# A minibinder for a Sporichthya VapC toxin

An arginine, the second of an adjacent pair near the end of a helix, stands out at this site on a type II toxin-antitoxin system VapC family toxin from Sporichthya. Our binder is a 94-residue minibinder. All structures and binding outcomes here come from computer prediction, and none has been measured in an experiment.

Target sequence: MSTLLLDTHAYAWAISTPDRLSDRARGAITDIGNDVLVSAVTAWELAIKFHSGKWPEAEALVSQHDMYCRRLGAHHRPITAADAIRAGTMTWAHPDPFDRMLAAQAMLAQATLVTRDNVFSELPGLPVLW

Starting binder: DLLDRILEFFASFGIDAPDITVSKSDDGVYFIKFRVEAKSRREADEILERIEEALERLMRELGIDFKMRFFIERRTGDDDGIIDFYITVRPEDQ

Predicted starting complex, target first:
Amino acid sequence: MSTLLLDTHAYAWAISTPDRLSDRARGAITDIGNDVLVSAVTAWELAIKFHSGKWPEAEALVSQHDMYCRRLGAHHRPITAADAIRAGTMTWAHPDPFDRMLAAQAMLAQATLVTRDNVFSELPGLPVLW
Amino acid sequence: DLLDRILEFFASFGIDAPDITVSKSDDGVYFIKFRVEAKSRREADEILERIEEALERLMRELGIDFKMRFFIERRTGDDDGIIDFYITVRPEDQ
């Protein structure tokens, strides 16, 4: 039994195009013995990218966010001050605030981050899965 | 048994083989894949909402503790979808 935190693309693909997930990521997300977390950071990132036109396919992911999380049996992870302080101060050269927040939340929740992005492997002590 | 009830439930929605596959793990988890034919993602979401609500009602009426996880397996080129979801059945009435 593991706790999984989905990065934004893993979440979006789990909802709309699971074929883009690796077999390992898909198996882990569908394993009912695992707890799945979806961060408020993902909701924020999707909303910004939809609003700016960078991700027009995200409309339903934004407008029906609660329904899709319920379908995954996922738990919402809010942003806490501890999450934000860890994200803002941790030693990591990668500057993307969404990625830093997801990494901080995964570490503080003792979760495995489900992500295709190899940049997260630079962080010691953060389990990643793909 | 519960497998038969699940198959009958999906048959009442017009979903039977080959459009449904059901298996059971050694620890009692049912894995159900089924196909929803829909003209759009929105229509598929609406059909799935109806199925989820009706299945949840059925499980409550049977007195079965359960978890469900819907997972959209794949969207095909004709707006059809294949959906995986899981039911955990915990028999508590002994």

Substitutions are always in the binder, and target residues are marked as such. Each mutant is made from, and compared with, the parent, meaning the best design so far. The first parent has no reliably predicted position on the target, so its contacts are unknown.

## Helix 2 and the binder's sheet

Is predicted binding enhanced by lysine in place of Arg41, in helix 2, together with isoleucine in place of Phe71, in strand 3?

Result: No, diminished. The mutant also lacks a dependable pose, so no contacts explain the loss. The parent stays.

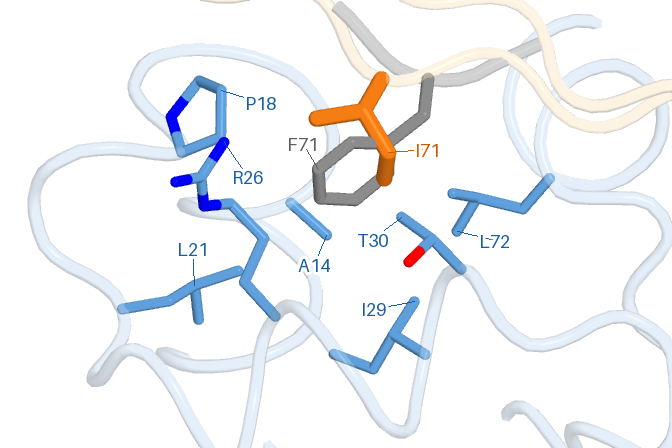
Isoleucine in place of Phe71 near target Ile29, Thr30 and Leu72, with the old side chain gray, the new one orange and target residues blue. In every panel, a dashed line is a polar contact in that particular model; the description keeps to bonds found in a majority of the models.

With leucine in place of Arg41 and methionine in place of Arg69, in strand 3, how does the binder compare with the parent?

Result: It is predicted to bind worse. Two positive charges are gone, but with the pose still uncertain, the cause is unclear.

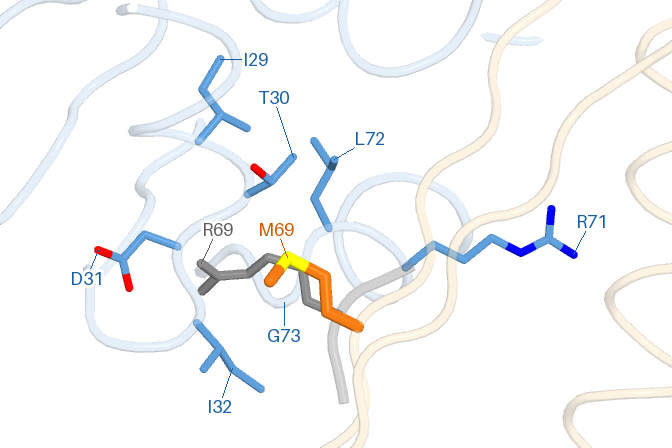
Methionine in place of Arg69 near target Ile29, Asp31, Ile32 and Leu72.

Say we put glutamine in place of Glu49, in helix 2, and valine in place of Thr88, in strand 4. Gain, loss or no real change?

Result: No real change is predicted. Both substitutions roughly preserve shape while lowering polarity, and no clear pose emerges. Neither is kept.

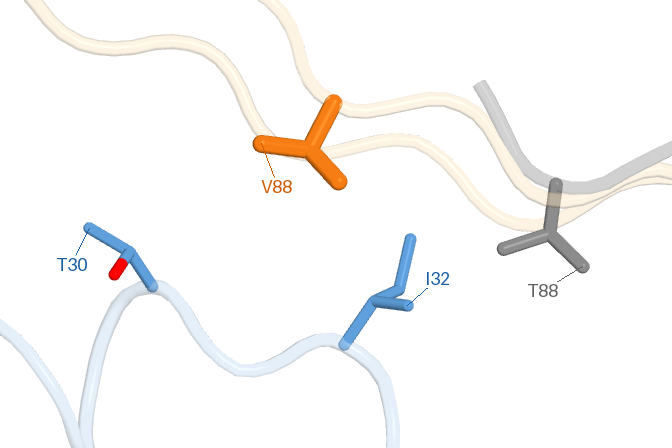
Valine in place of Thr88 near target Thr30 and Ile32, with the old binder overlaid on the new pose.

Would arginine in place of Glu52, reversing a charge in helix 2, be a step backward?

Result: No, a large predicted step forward, and this mutant becomes the parent. The binder now has a well-defined pose. This lone substitution earns the credit, yet its contacts do not explain the gain: Arg52 lies near target Arg70, and like charges should repel.

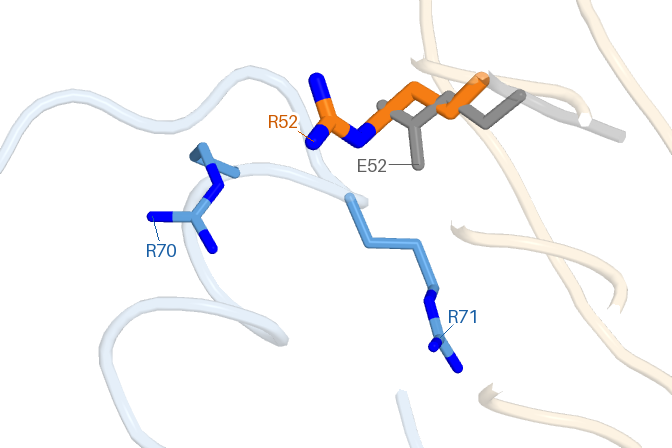
Arginine in place of Glu52 near target Arg70 and Arg71.

## Strand 3 along the target's surface

Binder Lys67 packs against target Ile32, hydrogen-bonds to its backbone and forms a salt bridge with target Asp35. Binder Arg69 hydrogen-bonds to the backbone of target Ile29, Asp31, Asn34 and Leu72, and rests on target Ile32 and Leu72. Do leucine in place of Lys67 and tyrosine in place of Arg69 reduce the hold?

Result: Yes, the predicted hold is greatly reduced, and the pose becomes uncertain. Leucine cannot form a salt bridge, and tyrosine probably cannot match arginine's ability to donate hydrogen bonds to several backbone carbonyls at once.

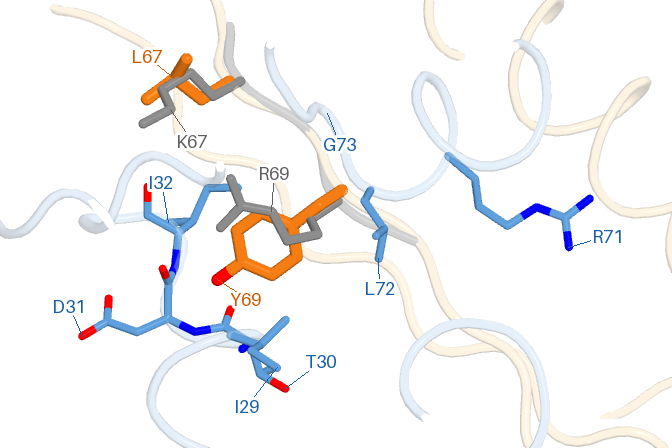
Leucine in place of Lys67 and tyrosine in place of Arg69, overlaid on the parent's pose near target Ile29, Asp31, Ile32 and Leu72.

Is predicted binding enhanced by methionine in place of that same Arg69, with phenylalanine in place of Tyr86, a strand 4 residue without steady target contact?

Result: No, diminished. Met69 merely packs against target Thr30, and Phe86 makes no lasting contact. Binder Phe71 leaves target Ile29 and picks up target Ala14 and Arg26. The lost backbone hydrogen bonds are the likely cost, since methionine offers length but no donor.

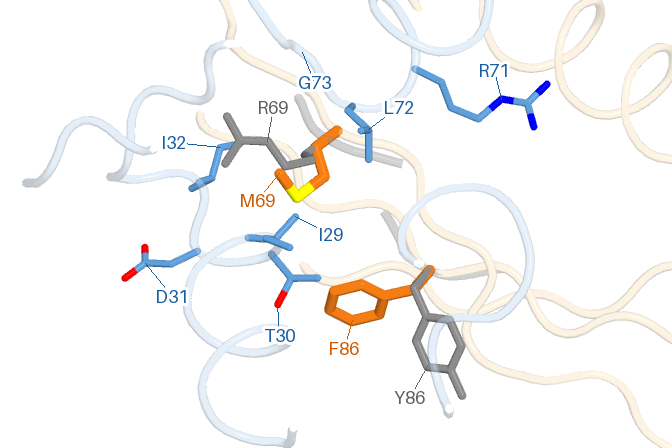
Methionine in place of Arg69 and phenylalanine in place of Tyr86, with target Ile29, Thr30, Ile32 and Leu72.

Binder Met68 only grazes target Ile32, Leu72 and Gly73, while binder Phe71 packs against target Ile29, Thr30 and Leu72. With arginine in place of Met68 and leucine in place of Phe71, how does the binder compare?

Result: It is predicted to bind far worse, with no dependable pose. Leucine may cover this largely nonpolar patch less fully than the ring, or the new charge may disturb the strand.

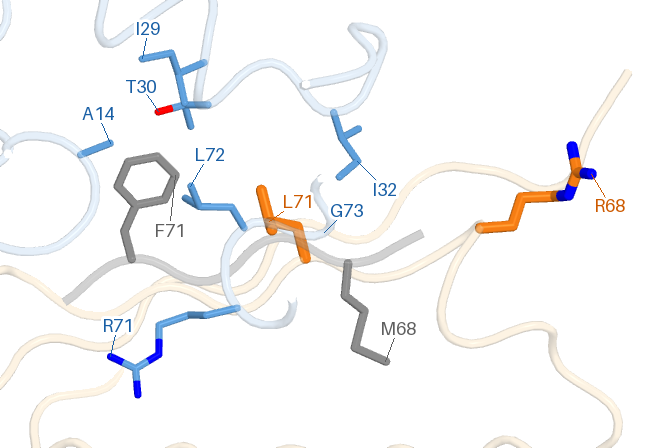
Arginine in place of Met68 and leucine in place of Phe71, overlaid on the parent's pose near target Ile29, Thr30, Ile32 and Leu72.

Binder Phe70 packs against target Arg71, and their backbones share a hydrogen bond. Say we put glutamine in place of Phe70 and leucine in place of Arg52, the neighbor of target Arg70. Gain, loss or no real change?

Result: A predicted loss. Gln70 keeps both interactions, Leu52 packs against target Arg71, and the backbone of binder Asp45 gains a hydrogen bond to that arginine. Binder Arg41 loses its contact with target Ser16. These shifts do not clearly explain the loss, and removing the like-charge pairing brings no net benefit here.

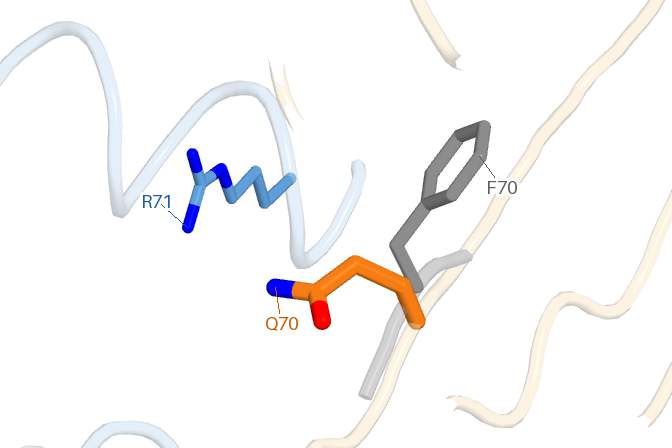
Glutamine in place of Phe70 beside target Arg71.

Would leucine in place of that same Phe70 be a step backward, when joined by glutamate in place of Arg74, which has no steady target contact?

Result: No, a predicted step forward, and both substitutions enter the parent. Leu70 keeps the packing and backbone bond, so a ring appears unnecessary. Glu74 has no steady partner. Binder Arg41 gains hydrogen bonds to the backbone of target Ile15 and Ser16, which may help, although it also nears the like charge of target Arg71.

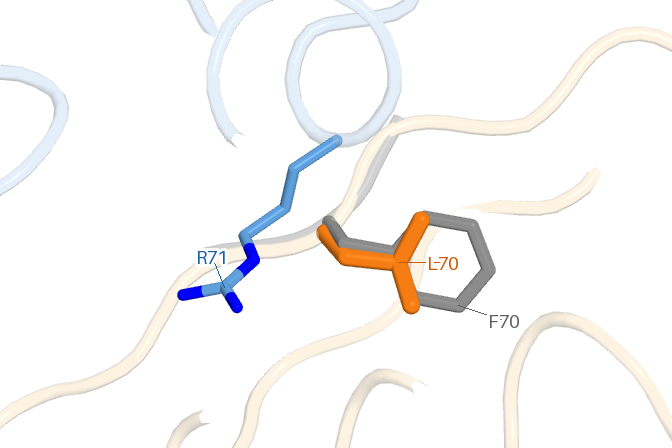
Leucine in place of Phe70 beside target Arg71.

## Helix 2 and the far end of strand 3

Binder Asp45, in helix 2, packs against target Met67 and Tyr68, hydrogen-bonds to that tyrosine and forms a salt bridge with target Arg71. Leu7, in helix 1, has no steady target contact. Do tyrosine in place of Leu7 and phenylalanine in place of Asp45 weaken the hold?

Result: Yes, the predicted hold is much weaker, and no reliable pose remains. Phenylalanine's side chain supplies neither charge nor hydrogen bonds, a likely cause, though the bulkier Tyr7 could also strain the fold.

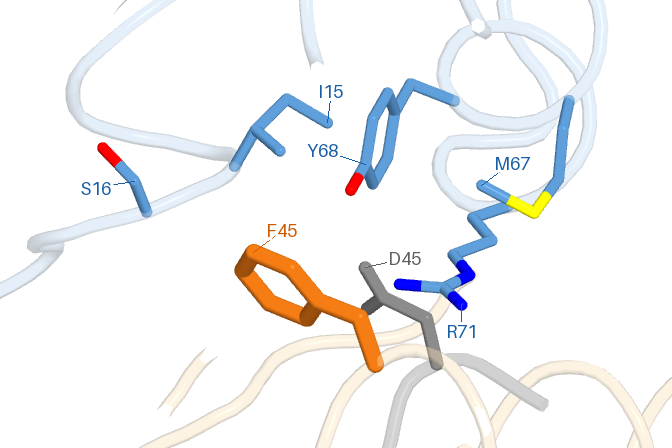
Phenylalanine in place of Asp45 near target Met67, Tyr68 and Arg71.

Binder Glu73 packs against target Pro18 and forms a salt bridge with target Arg26. Is predicted binding enhanced by aspartate in place of Glu73, with proline in place of Phe71, the ring on target Ile29, Thr30 and Leu72?

Result: No, greatly diminished, and the pose is no longer clear. Proline removes the ring and a backbone NH, probably distorting the strand. The shorter aspartate may also reach the target less well.

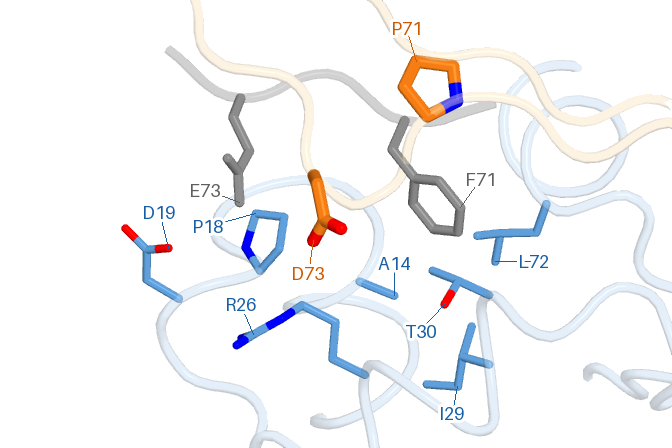
Proline in place of Phe71 and aspartate in place of Glu73 near target Pro18, Arg26, Ile29 and Leu72.

With phenylalanine in place of that same Glu73, and lysine in place of Arg90, which rests on target Ile32 from strand 4, how does the binder compare?

Result: It is predicted to bind better and becomes the parent. Phe73 packs against target Pro18, Asp19 and Arg26, while Lys90 keeps the contact with target Ile32. Broad ring packing plausibly outweighs the lost salt bridge, though neither substitution is tested alone.

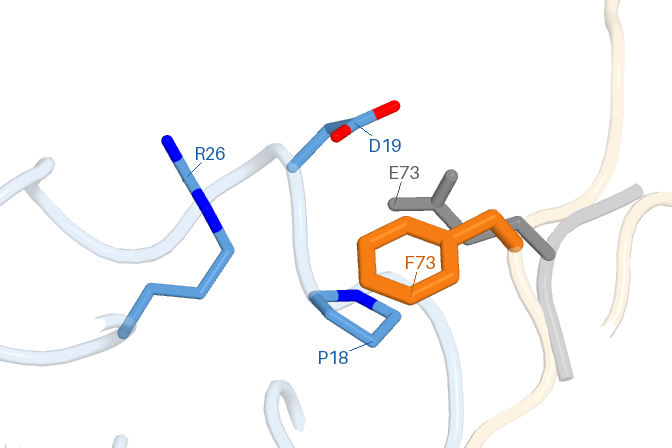
Phenylalanine in place of Glu73 near target Pro18, Asp19 and Arg26.

Binder Asp45 still engages target Tyr68 and Arg71, and binder Met68 brushes target Ile32, Arg71, Leu72 and Gly73. Say we put histidine in place of Asp45 and serine in place of Met68. Gain, loss or no real change?

Result: A large predicted loss, with no trustworthy pose. Histidine lacks the negative charge that complements target Arg71, and the small serine may leave strand 3 poorly supported.

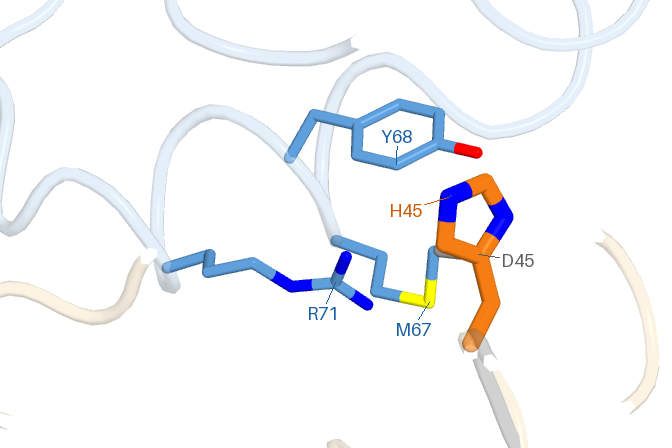
Histidine in place of Asp45, overlaid on the parent's pose near target Met67, Tyr68 and Arg71.

Binder Ile72 lightly touches target Ile15, Ser16, Pro18 and Arg71, and Glu74 has no steady partner. Would methionine in place of Ile72 and proline in place of Glu74 be a step backward?

Result: No, a predicted step forward, and both join the parent. Met72 makes the same light contacts, while Pro74 packs against target Thr17. That added contact, or proline's stiffening of the strand end, may explain the gain.

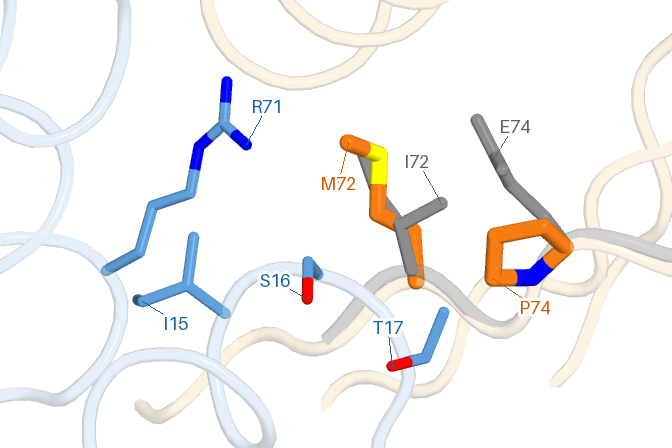
Methionine in place of Ile72 and proline in place of Glu74 near target Ile15, Ser16, Thr17 and Arg71.

## Position 45 and the surrounding scaffold

Binder Asp45 now packs against target Met67, Tyr68 and Arg71, hydrogen-bonds to the tyrosine, and holds the arginine by a salt bridge and a bond from its own backbone. Does histidine in place of Asp45 reduce the hold, when paired with asparagine in place of Gly63, a loop residue without steady target contact?

Result: Yes, the predicted hold is reduced. His45 packs against target Ile15 and Tyr68 and hydrogen-bonds to target Arg71, but loses the salt bridge and the hydrogen bond to the tyrosine. Asn63 finds no partner, and binder Arg41 leaves target Ser16. Binder Glu49 gains a salt bridge to target Arg71, apparently without compensating.

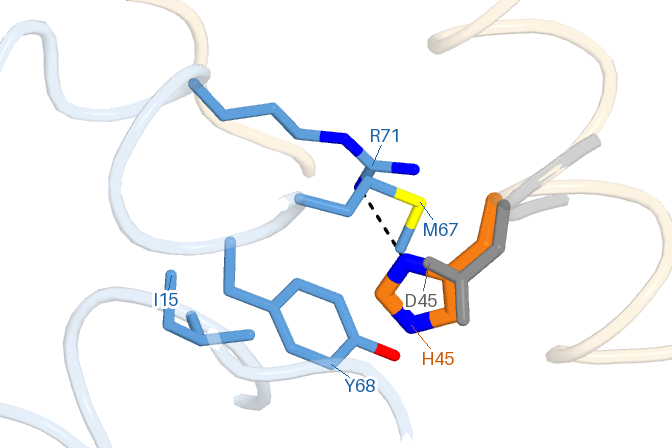
Histidine in place of Asp45 near target Ile15, Met67, Tyr68 and Arg71.

Is predicted binding enhanced by histidine in place of Asp45 alongside methionine in place of Phe10, a helix 1 residue without steady target contact?

Result: No, diminished. Met10 stays off the interface. His45 touches target Tyr68 and hydrogen-bonds to target Arg71, but the salt bridge and binder Arg41's contact with target Ser16 disappear again. The repetition points toward the histidine.

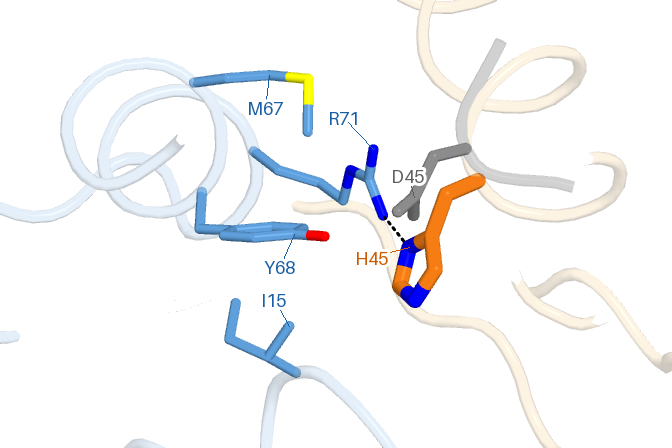
Histidine in place of Asp45 with target Ile15, Met67, Tyr68 and Arg71.

Binder Asp26 and Glu92 lie in loops, with no lasting target contacts. With arginine in place of Asp26 and leucine in place of Glu92, how does the binder compare?

Result: It is predicted to bind comparably, and the parent stays. Neither new residue engages the target, which probably explains the tolerance.

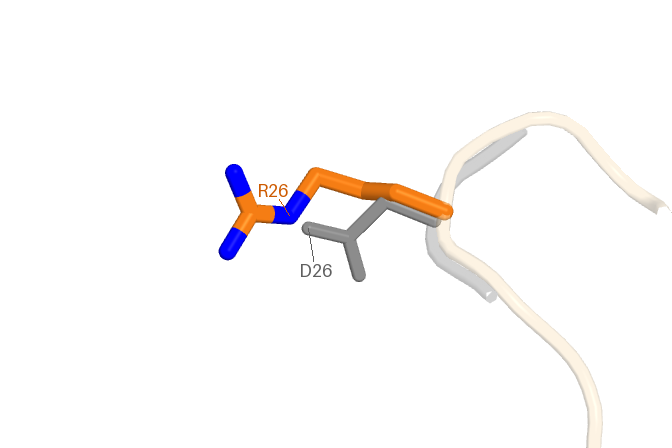
Arginine in place of binder Asp26, with no target residue close enough to draw.

Say we combine histidine in place of Asp45, the partner of target Arg71, with alanine in place of Asp84, a strand 4 residue without steady target contact. Gain, loss or no real change?

Result: A large predicted loss. His45 touches target Tyr68 and keeps a side-chain hydrogen bond to target Arg71, but loses both the salt bridge and the backbone bond. Binder Arg41 leaves target Ser16. Ala84 has no steady contact, so any contribution from it is probably indirect.

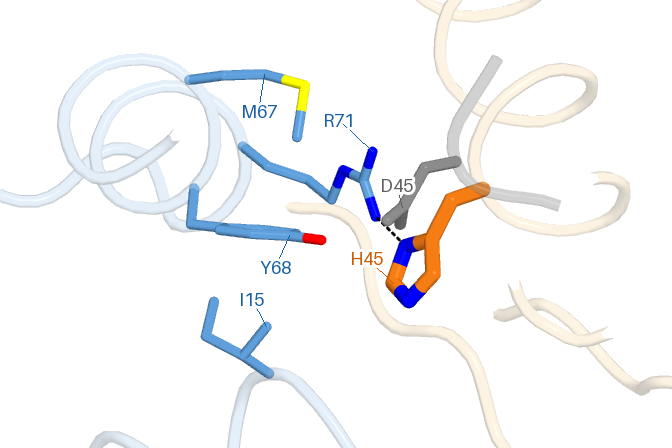
Histidine in place of Asp45 beside target Ile15, Met67, Tyr68 and Arg71.

Binder Thr88 packs against target Ile32. Would methionine in place of Thr88, with histidine in place of Asp45, be a step backward?

Result: Yes, predicted binding worsens. Met88 reaches target Thr30 as well as Ile32, and binder Arg52 packs against target Arg70, but binder Tyr86 leaves target Thr30 and binder Arg41 leaves target Ser16. His45 touches target Ile15 and Tyr68 and hydrogen-bonds to target Arg71. The missing salt bridge again seems the likeliest cost.

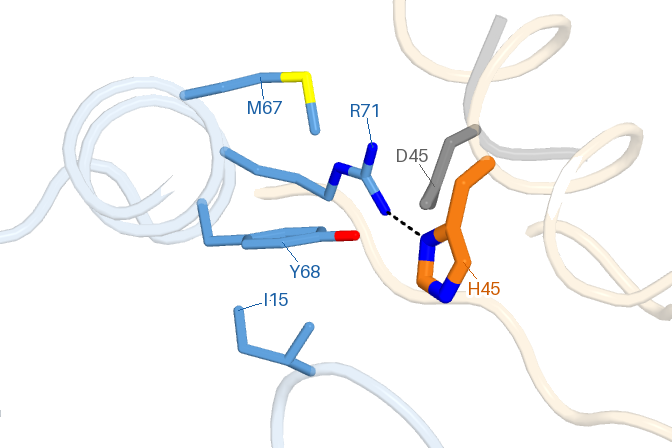
Histidine in place of Asp45 among target Ile15, Met67, Tyr68 and Arg71.

## The whole interface

The best design carries Arg52, Leu70, Met72, Phe73, Pro74 and Lys90. It has a well-defined modelled interface and is predicted to bind far better than the start.

Final binder: DLLDRILEFFASFGIDAPDITVSKSDDGVYFIKFRVEAKSRREADEILERIREALERLMRELGIDFKMRLFMFPRTGDDDGIIDFYITVKPEDQ

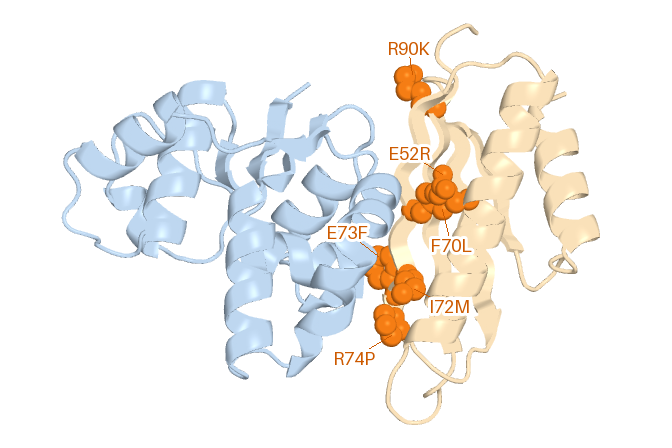
The final complex, with the target pale blue, the binder pale orange and side chains that differ from the start as orange spheres.

Around target Arg71, the predictions favor a small acidic side chain at binder position 45, where aspartate also hydrogen-bonds to target Tyr68. They favor leucine at binder position 70, packing against the arginine while their backbones pair. Arginine at binder position 52 brings a large predicted gain that its contacts leave unexplained.

Along strand 3, they favor Arg69 for hydrogen bonds to the target's backbone, Phe71 against target Ile29, Thr30 and Leu72, Phe73 over target Pro18 and Arg26, and Pro74 against target Thr17. Binder Val29, Lys67, Thr88 and Lys90 gather around target Ile32.

The predictions argue against histidine or phenylalanine at binder position 45, against giving up Arg69's hydrogen-bond donors or Phe71's ring, and against replacing Met68 with arginine or serine. Those substitutions all come in pairs, so the case is firmest where the loss recurs with different partners, as it does for Asp45, Arg69 and Phe71.